The surface this nanobody covers on its target, a tail terminator from an unclassified Caudoviricetes phage, is a patch of helices and adjoining loop where nonpolar side chains lie among charged ones.

Target sequence: MIEGFFRERLEVAFPQLKWSENNYVEQDHTGTIYKEAGGTPDIYETGLQFPYYMVFIRSSDFDLAQRAAEGSVEIFHRMKEEEYTNYNGDTYEIIFIEATADATRIGRDESLMEWSSNFKVTLRRKNT

Starting nanobody: EVQLVESGGGLVQAGGSLRLSCVASGIRLSKRITAWYRQPPGNERDWVATIVGQVTYFADSVKGRFTVSRDNAKNTLYLQMNSLEPEDTATYYCWDGKSMIWGQGTLVTVSS

In silico complex, binder last:
Amino acid sequence: MIEGFFRERLEVAFPQLKWSENNYVEQDHTGTIYKEAGGTPDIYETGLQFPYYMVFIRSSDFDLAQRAAEGSVEIFHRMKEEEYTNYNGDTYEIIFIEATADATRIGRDESLMEWSSNFKVTLRRKNT
Amino acid sequence: EVQLVESGGGLVQAGGSLRLSCVASGIRLSKRITAWYRQPPGNERDWVATIVGQVTYFADSVKGRFTVSRDNAKNTLYLQMNSLEPEDTATYYCWDGKSMIWGQGTLVTVSS
């Protein structure tokens, strides 16, 4: 859907992390964009969708893990009125993005610190 | 519309110092994630620094030699480059994380 919209910006901001979409990566210094389960289907036939996304970070550089998660909130929280065309040519109107909480420390997996930030997106597909 | 304008590039001898400026319009830099990149002649853009709030991350090649500061009143981000080496020769760009806008770049040439 719009995972690439998140990844494209985060790759430039935090290139020391290896970024992926919807694919768990066990390696050090990684960031992954997940489309979360949940979000409500459009019950009013307006074409609006409310998907949830997570930015998930693993790094042995504990400060980097925290700062990348916090940085993703700074980039995307209250972002409005964007347009995104994904790899398949699907175009979305991104009406707004909101962080559902502050960046969250998930915990430690051996030597790796794990952080997340979570977003609710209001969007409409334009090219159906 | 968001615009970023870099300045302060020029010719400097190895071991010298230079301060670059990135002046923003259409946004407030104090609330943004920003980055510095550089493009050596004939090469791809290389990451230099990312600025998150009060914290800056640097590429290993410039760590300890480069610092960043911000003048919020002038809406300007500065890159202070010390102990310059010929391999620092590049066009330097600033970037805004929300708009994905790049500046036009400012050329830094370090002679040996």

Residues are numbered sequentially along each chain, not by an antibody scheme. Every structure here is modelled, and every verdict comes from a predicted interface score rather than a measured affinity.

At the start, the binder's Tyr37, Trp95 and Trp102 gather around target Val12, while its Ile33 and Tyr57 rest on the target's helical stretch from Asp63 to Ile75. Each candidate is built on, and compared with, the current lead, the best design so far.

What happens with Gly97→Ala in the binder's CDR3? The candidate ranks better and becomes the current lead. Glycine only grazes target Arg9 and Ile75, whereas alanine rests against Ile75 and makes a backbone hydrogen bond to Arg9. Its methyl group probably fills a small gap and steadies the loop.

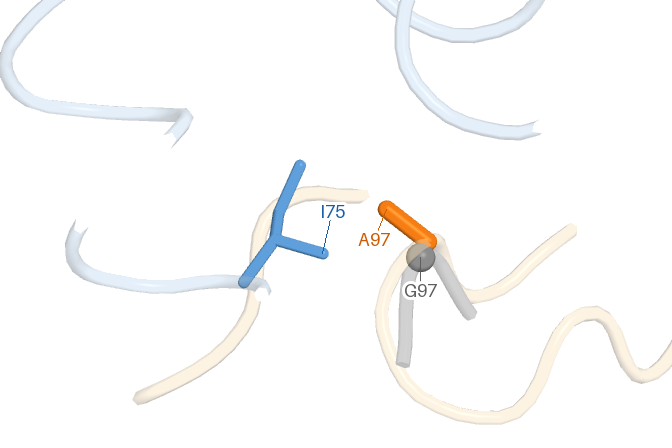
Gly97→Ala beside target Ile75, with the old side chain gray, the new one orange and target residues blue. Dashes in these pictures mark polar contacts in a single prediction; the text counts only contacts that most of the models share.

How do Ala97→Ile and Lys98→Tyr fare together in CDR3? They rank far worse and are dropped. Both original residues hydrogen-bond to target Arg9 through their backbones, but the candidate has no reliable placement to compare. The added bulk may crowd the site, though neither swap can be blamed alone.

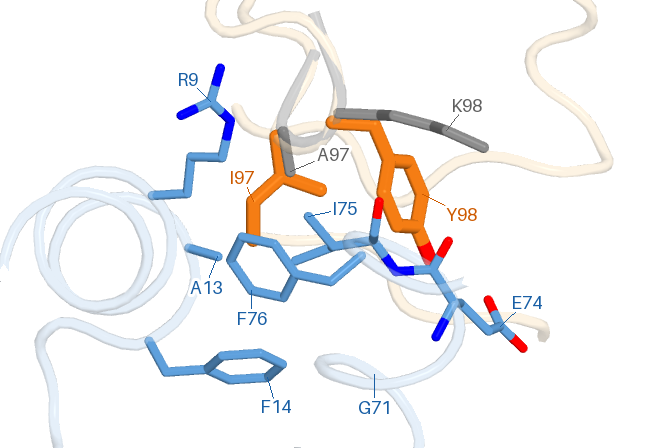
Ala97→Ile and Lys98→Tyr overlaid on the earlier pose, near target Arg9, Ala13, Glu74 and Ile75.

What does Lys98→Arg do by itself? Computed binding goes up, and the swap is kept. Arginine retains the backbone bond to target Arg9, lies against Met79, and hydrogen-bonds to the backbone of Glu74, Ile75, His77 and Arg78. Since the charge is unchanged, the gain likely comes from the guanidinium group's ability to reach several carbonyls at once.

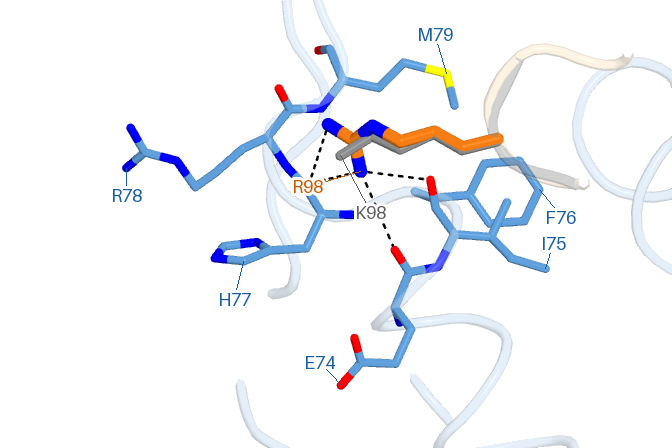
Lys98→Arg with the target stretch from Glu74 to Met79.

Where do Arg98→Gln and Met100→Asn, both in CDR3, take the design? This candidate is superior by the score and takes over as the current lead. Gln98 keeps the bonds to target Arg9 and the Glu74 backbone, trading arginine's other contacts for packing against Glu74 and Ile75. Asn100 still meets target Arg9 but lacks methionine's contact with Glu8. A closer fit may outweigh the lost hydrogen bonds, but the credit belongs to the pair.

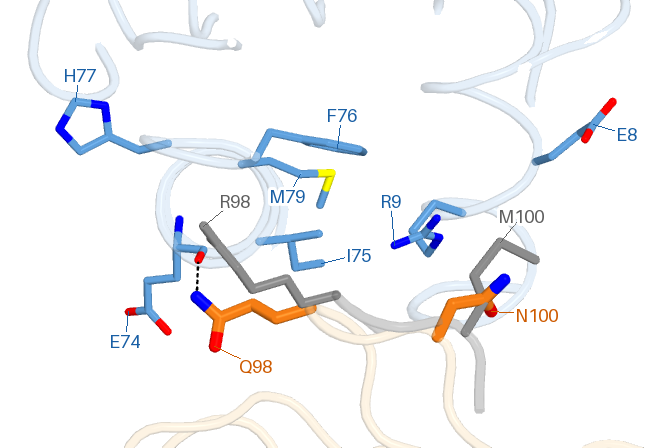
Arg98→Gln and Met100→Asn near target Glu8, Arg9, Glu74 and Ile75.

What follows from Tyr57→Val in CDR2? Computed binding falls sharply, so tyrosine stays. Its ring lies against target Leu64 and Arg67, whereas valine meets Phe14 and Arg67 in a shifted pose. Some new contacts form elsewhere, but binder Tyr37 loses both its packing and its hydrogen bond with target Val12. The large ring seems to help orient the whole nanobody.

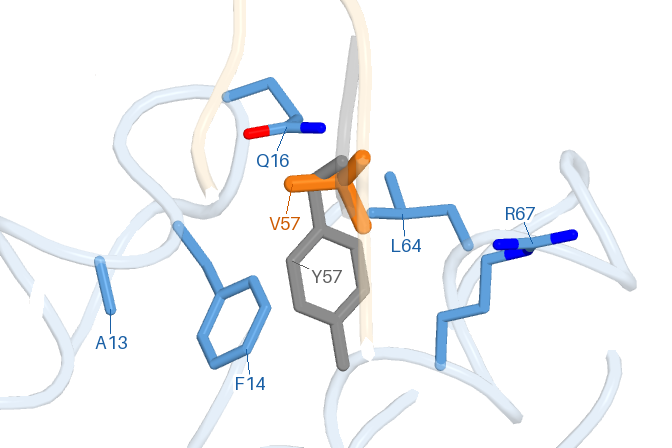
Tyr57→Val near target Phe14, Leu64 and Arg67, with the old binder overlaid on the new pose.

Does Ile33→Val in CDR1 change the ranking? It stays about level, and the current lead stands. Both side chains touch target Gly71 and Ile75, so isoleucine's extra carbon appears dispensable.

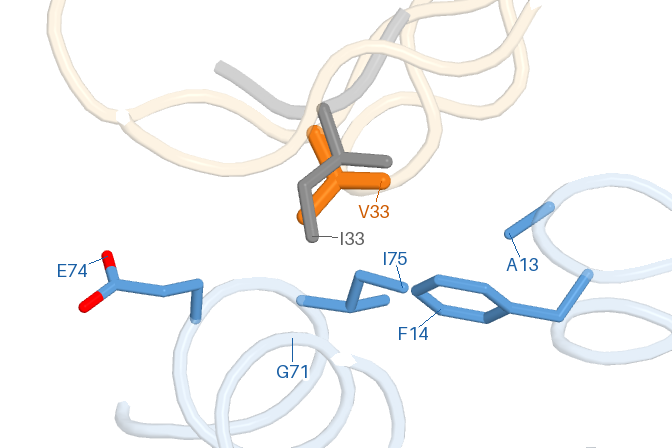
Ile33→Val near target Gly71, Glu74 and Ile75.

What if Ile33→Val comes with Tyr57→Trp? The pair is predicted to be harmless but no gain, and is not kept. Tryptophan preserves the contacts with target Leu64 and Arg67, reaches Asp63 and hydrogen-bonds to Asp61, while binder Val33 adds target Phe14. Nearby CDR2 contacts also rearrange. Another large aromatic apparently serves at position 57, although the extra contacts bring no advantage.

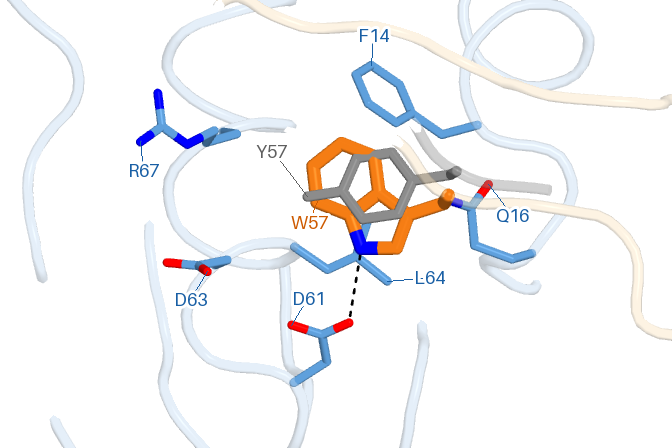
Tyr57→Trp near target Asp61, Asp63, Leu64 and Arg67.

How does Ile33→Val do alongside Lys31→Thr, also in CDR1? The ranking hardly moves, and neither swap is adopted. Lys31 has no lasting contact, and threonine merely brushes target Glu74. Val33 again meets target Gly71 and Ile75, leaving the interface much as it was.

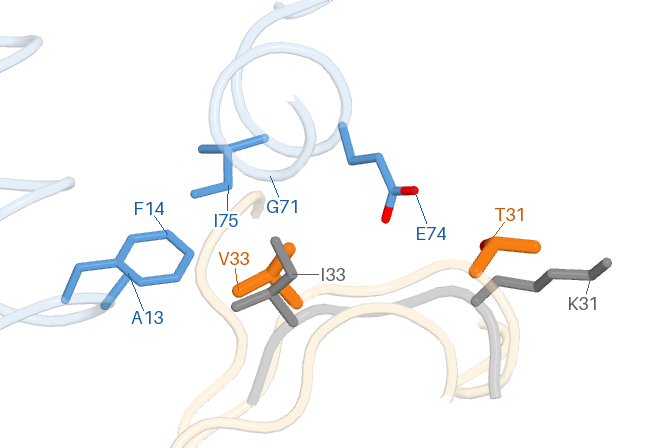
Lys31→Thr and Ile33→Val near target Gly71, Glu74 and Ile75.

What is the effect of Ile33→Asn? It is predicted to be harmful, so isoleucine remains. Asparagine still touches target Ile75 and gains a hydrogen bond to the Glu74 backbone, but leaves Gly71. Other contacts reshuffle, with binder Val52 losing target Phe14 and binder Tyr57 losing target Leu64. Since the similarly sized valine is tolerated, the likely problem is a polar amide on a nonpolar patch.

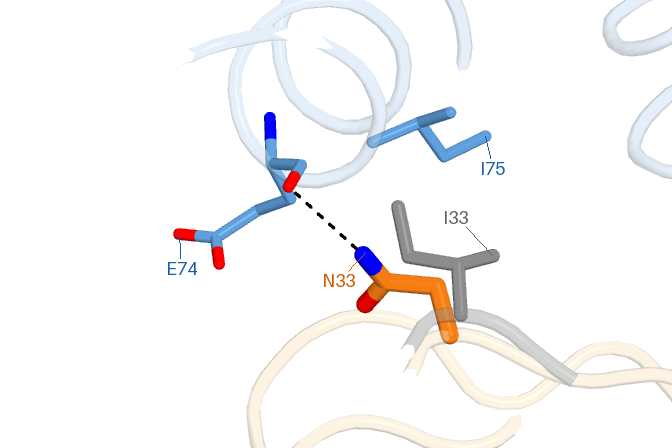
Ile33→Asn beside target Glu74 and Ile75, with the old binder overlaid on the new pose.

How does the design respond to Gln54→Asp in CDR2? Computed binding is essentially unchanged, and the swap is set aside. Neither residue holds a contact with the target, so the new charge presumably faces solvent.

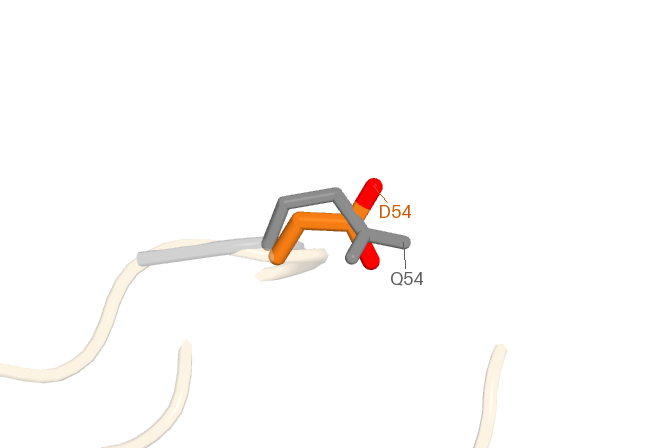
Gln54→Asp, with no target residue near enough to draw.

And Val55→Ser, next along the loop? This candidate ranks about even with the current lead, which keeps its place. Valine leans on target Arg67, while serine scarcely reaches it. Binder Val52 picks up a contact with that arginine, which may compensate.

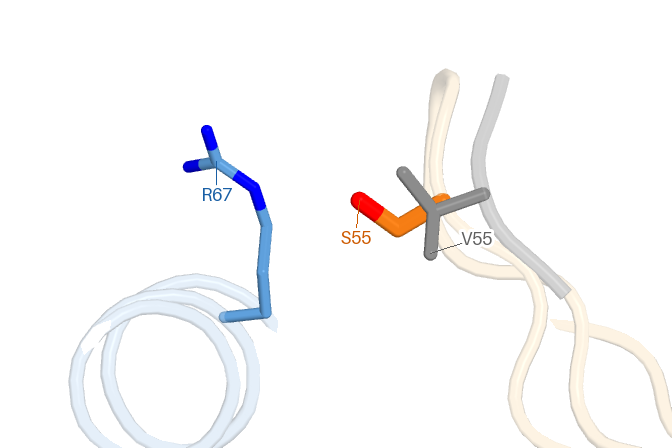
Val55→Ser beside target Arg67.

What comes of pairing Trp95→Leu with Gln98→Asp in CDR3? The result is far inferior by the score and is discarded. In the current lead, Trp95 spans target Arg9, Val12 and Ala13, and Gln98 links Arg9 with Glu74 and Ile75. The candidate cannot be placed with confidence. Losing the broad ring could be costly, as could putting an acid near Glu74, but the two effects are not separated.

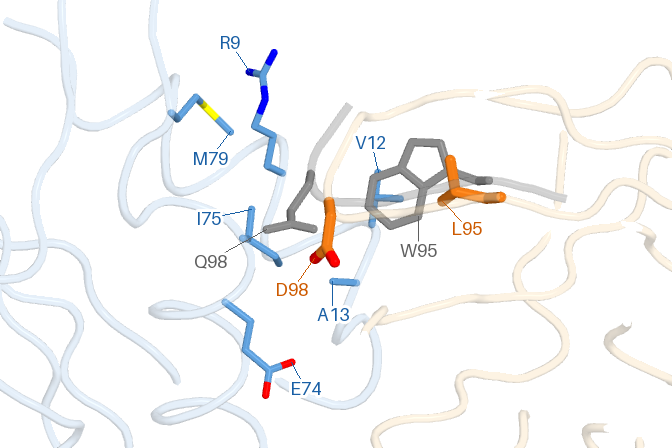
Trp95→Leu and Gln98→Asp near target Arg9, Val12, Ala13 and Glu74.

Where does Val52→Phe in CDR2 land? It roughly ties with the current lead, and valine is retained. Valine touches target Phe14, while the phenyl ring instead lies along Arg67, Glu70, Gly71 and Glu74. There seems to be room here to exchange one packing surface for another.

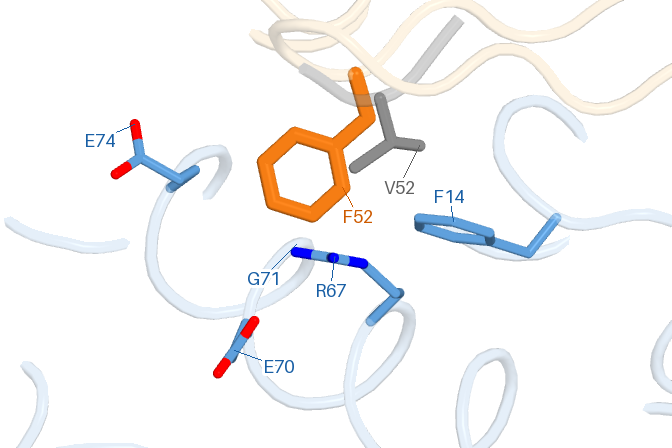
Val52→Phe with target Phe14, Arg67, Glu70, Gly71 and Glu74.

What about Ser99→Thr in CDR3? The swap is predicted to be neutral and is not carried forward. Either residue only skims target Arg9, so the added methyl probably has little to press against.

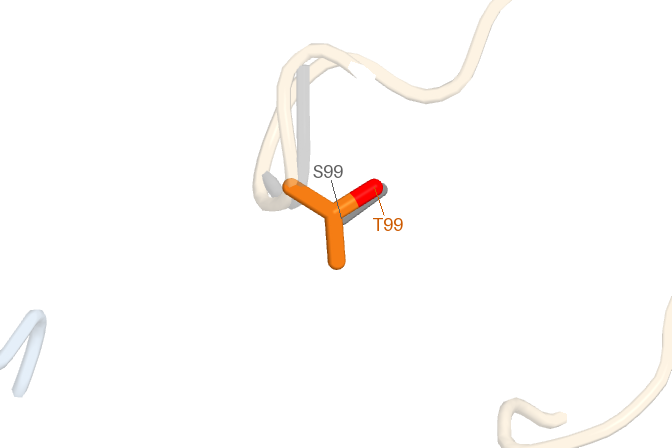
Ser99→Thr, with no target residue within drawing range.

How do the CDR2 swaps Thr50→Arg and Val55→Thr perform together? Computed binding goes down steeply, and both are rejected. Thr50 sits against target Ala13 and hydrogen-bonds to its backbone, and Val55 touches target Arg67, but the candidate yields no trustworthy pose. Tolerance of serine at position 55 makes the long, charged arginine the likelier cause, though it is not tested alone.

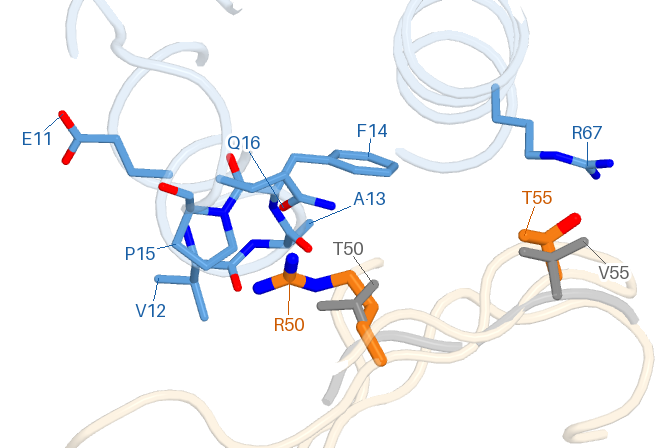
Thr50→Arg and Val55→Thr overlaid on the earlier pose, near target Ala13, Phe14 and Arg67.

What happens when Ile33→Asn in CDR1 joins Ala97→Ser in CDR3? The candidate ranks far worse, leaving the current lead in place. Both original side chains give target Ile75 a nonpolar partner, and with both made polar the modelled pose is too uncertain to read. Asn33 alone does less damage, which suggests that serine adds to the loss, at least in this combination.

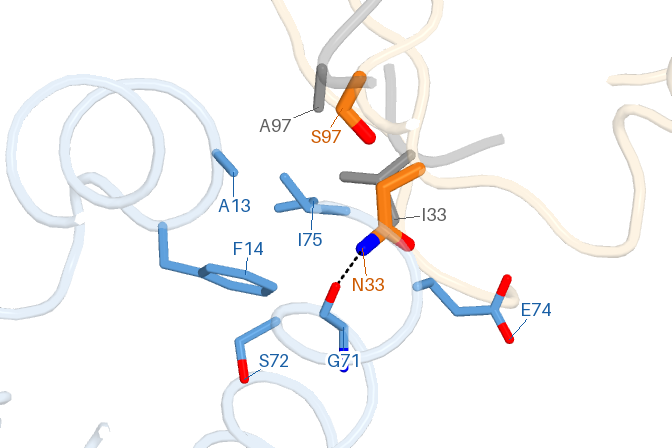
Ile33→Asn and Ala97→Ser near target Gly71, Glu74 and Ile75.

The best design overall carries Gly97→Ala, Lys98→Gln and Met100→Asn. It ranks far better than the start, and its interface is predicted with confidence.

Final nanobody: EVQLVESGGGLVQAGGSLRLSCVASGIRLSKRITAWYRQPPGNERDWVATIVGQVTYFADSVKGRFTVSRDNAKNTLYLQMNSLEPEDTATYYCWDAQSNIWGQGTLVTVSS

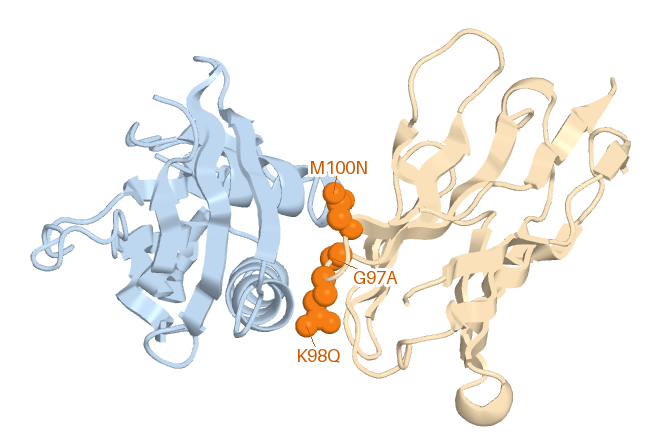
The final complex, with the target pale blue, the binder pale orange and side chains that differ from the start as orange spheres.

Against this target, the predictions favor a binder that covers the nonpolar surface around target Val12, Ala13 and Ile75 while hydrogen-bonding to nearby backbone. The binder's Tyr37, Trp47, Thr50, Trp95 and Trp102 carry the modelled contact from target Arg9 to Gln16, although none is tested singly. The gains come in CDR3, from a small nonpolar alanine at 97 and from a side chain at 98 that can donate a hydrogen bond to the target's Glu74 backbone: arginine or, better still, glutamine paired with Asn100. Binder position 33 suits a branched nonpolar residue, and 57 a large aromatic over target Leu64 and Arg67. Positions 31, 52, 54, 55 and 99 each accept a change without benefit.

The predictions argue against asparagine at 33, especially with serine at 97, and against shrinking 57 to valine. They also disfavor Ile97 with Tyr98, Leu95 with Asp98, and Arg50 with Thr55. Fit appears to matter more on this surface than simply adding contacts.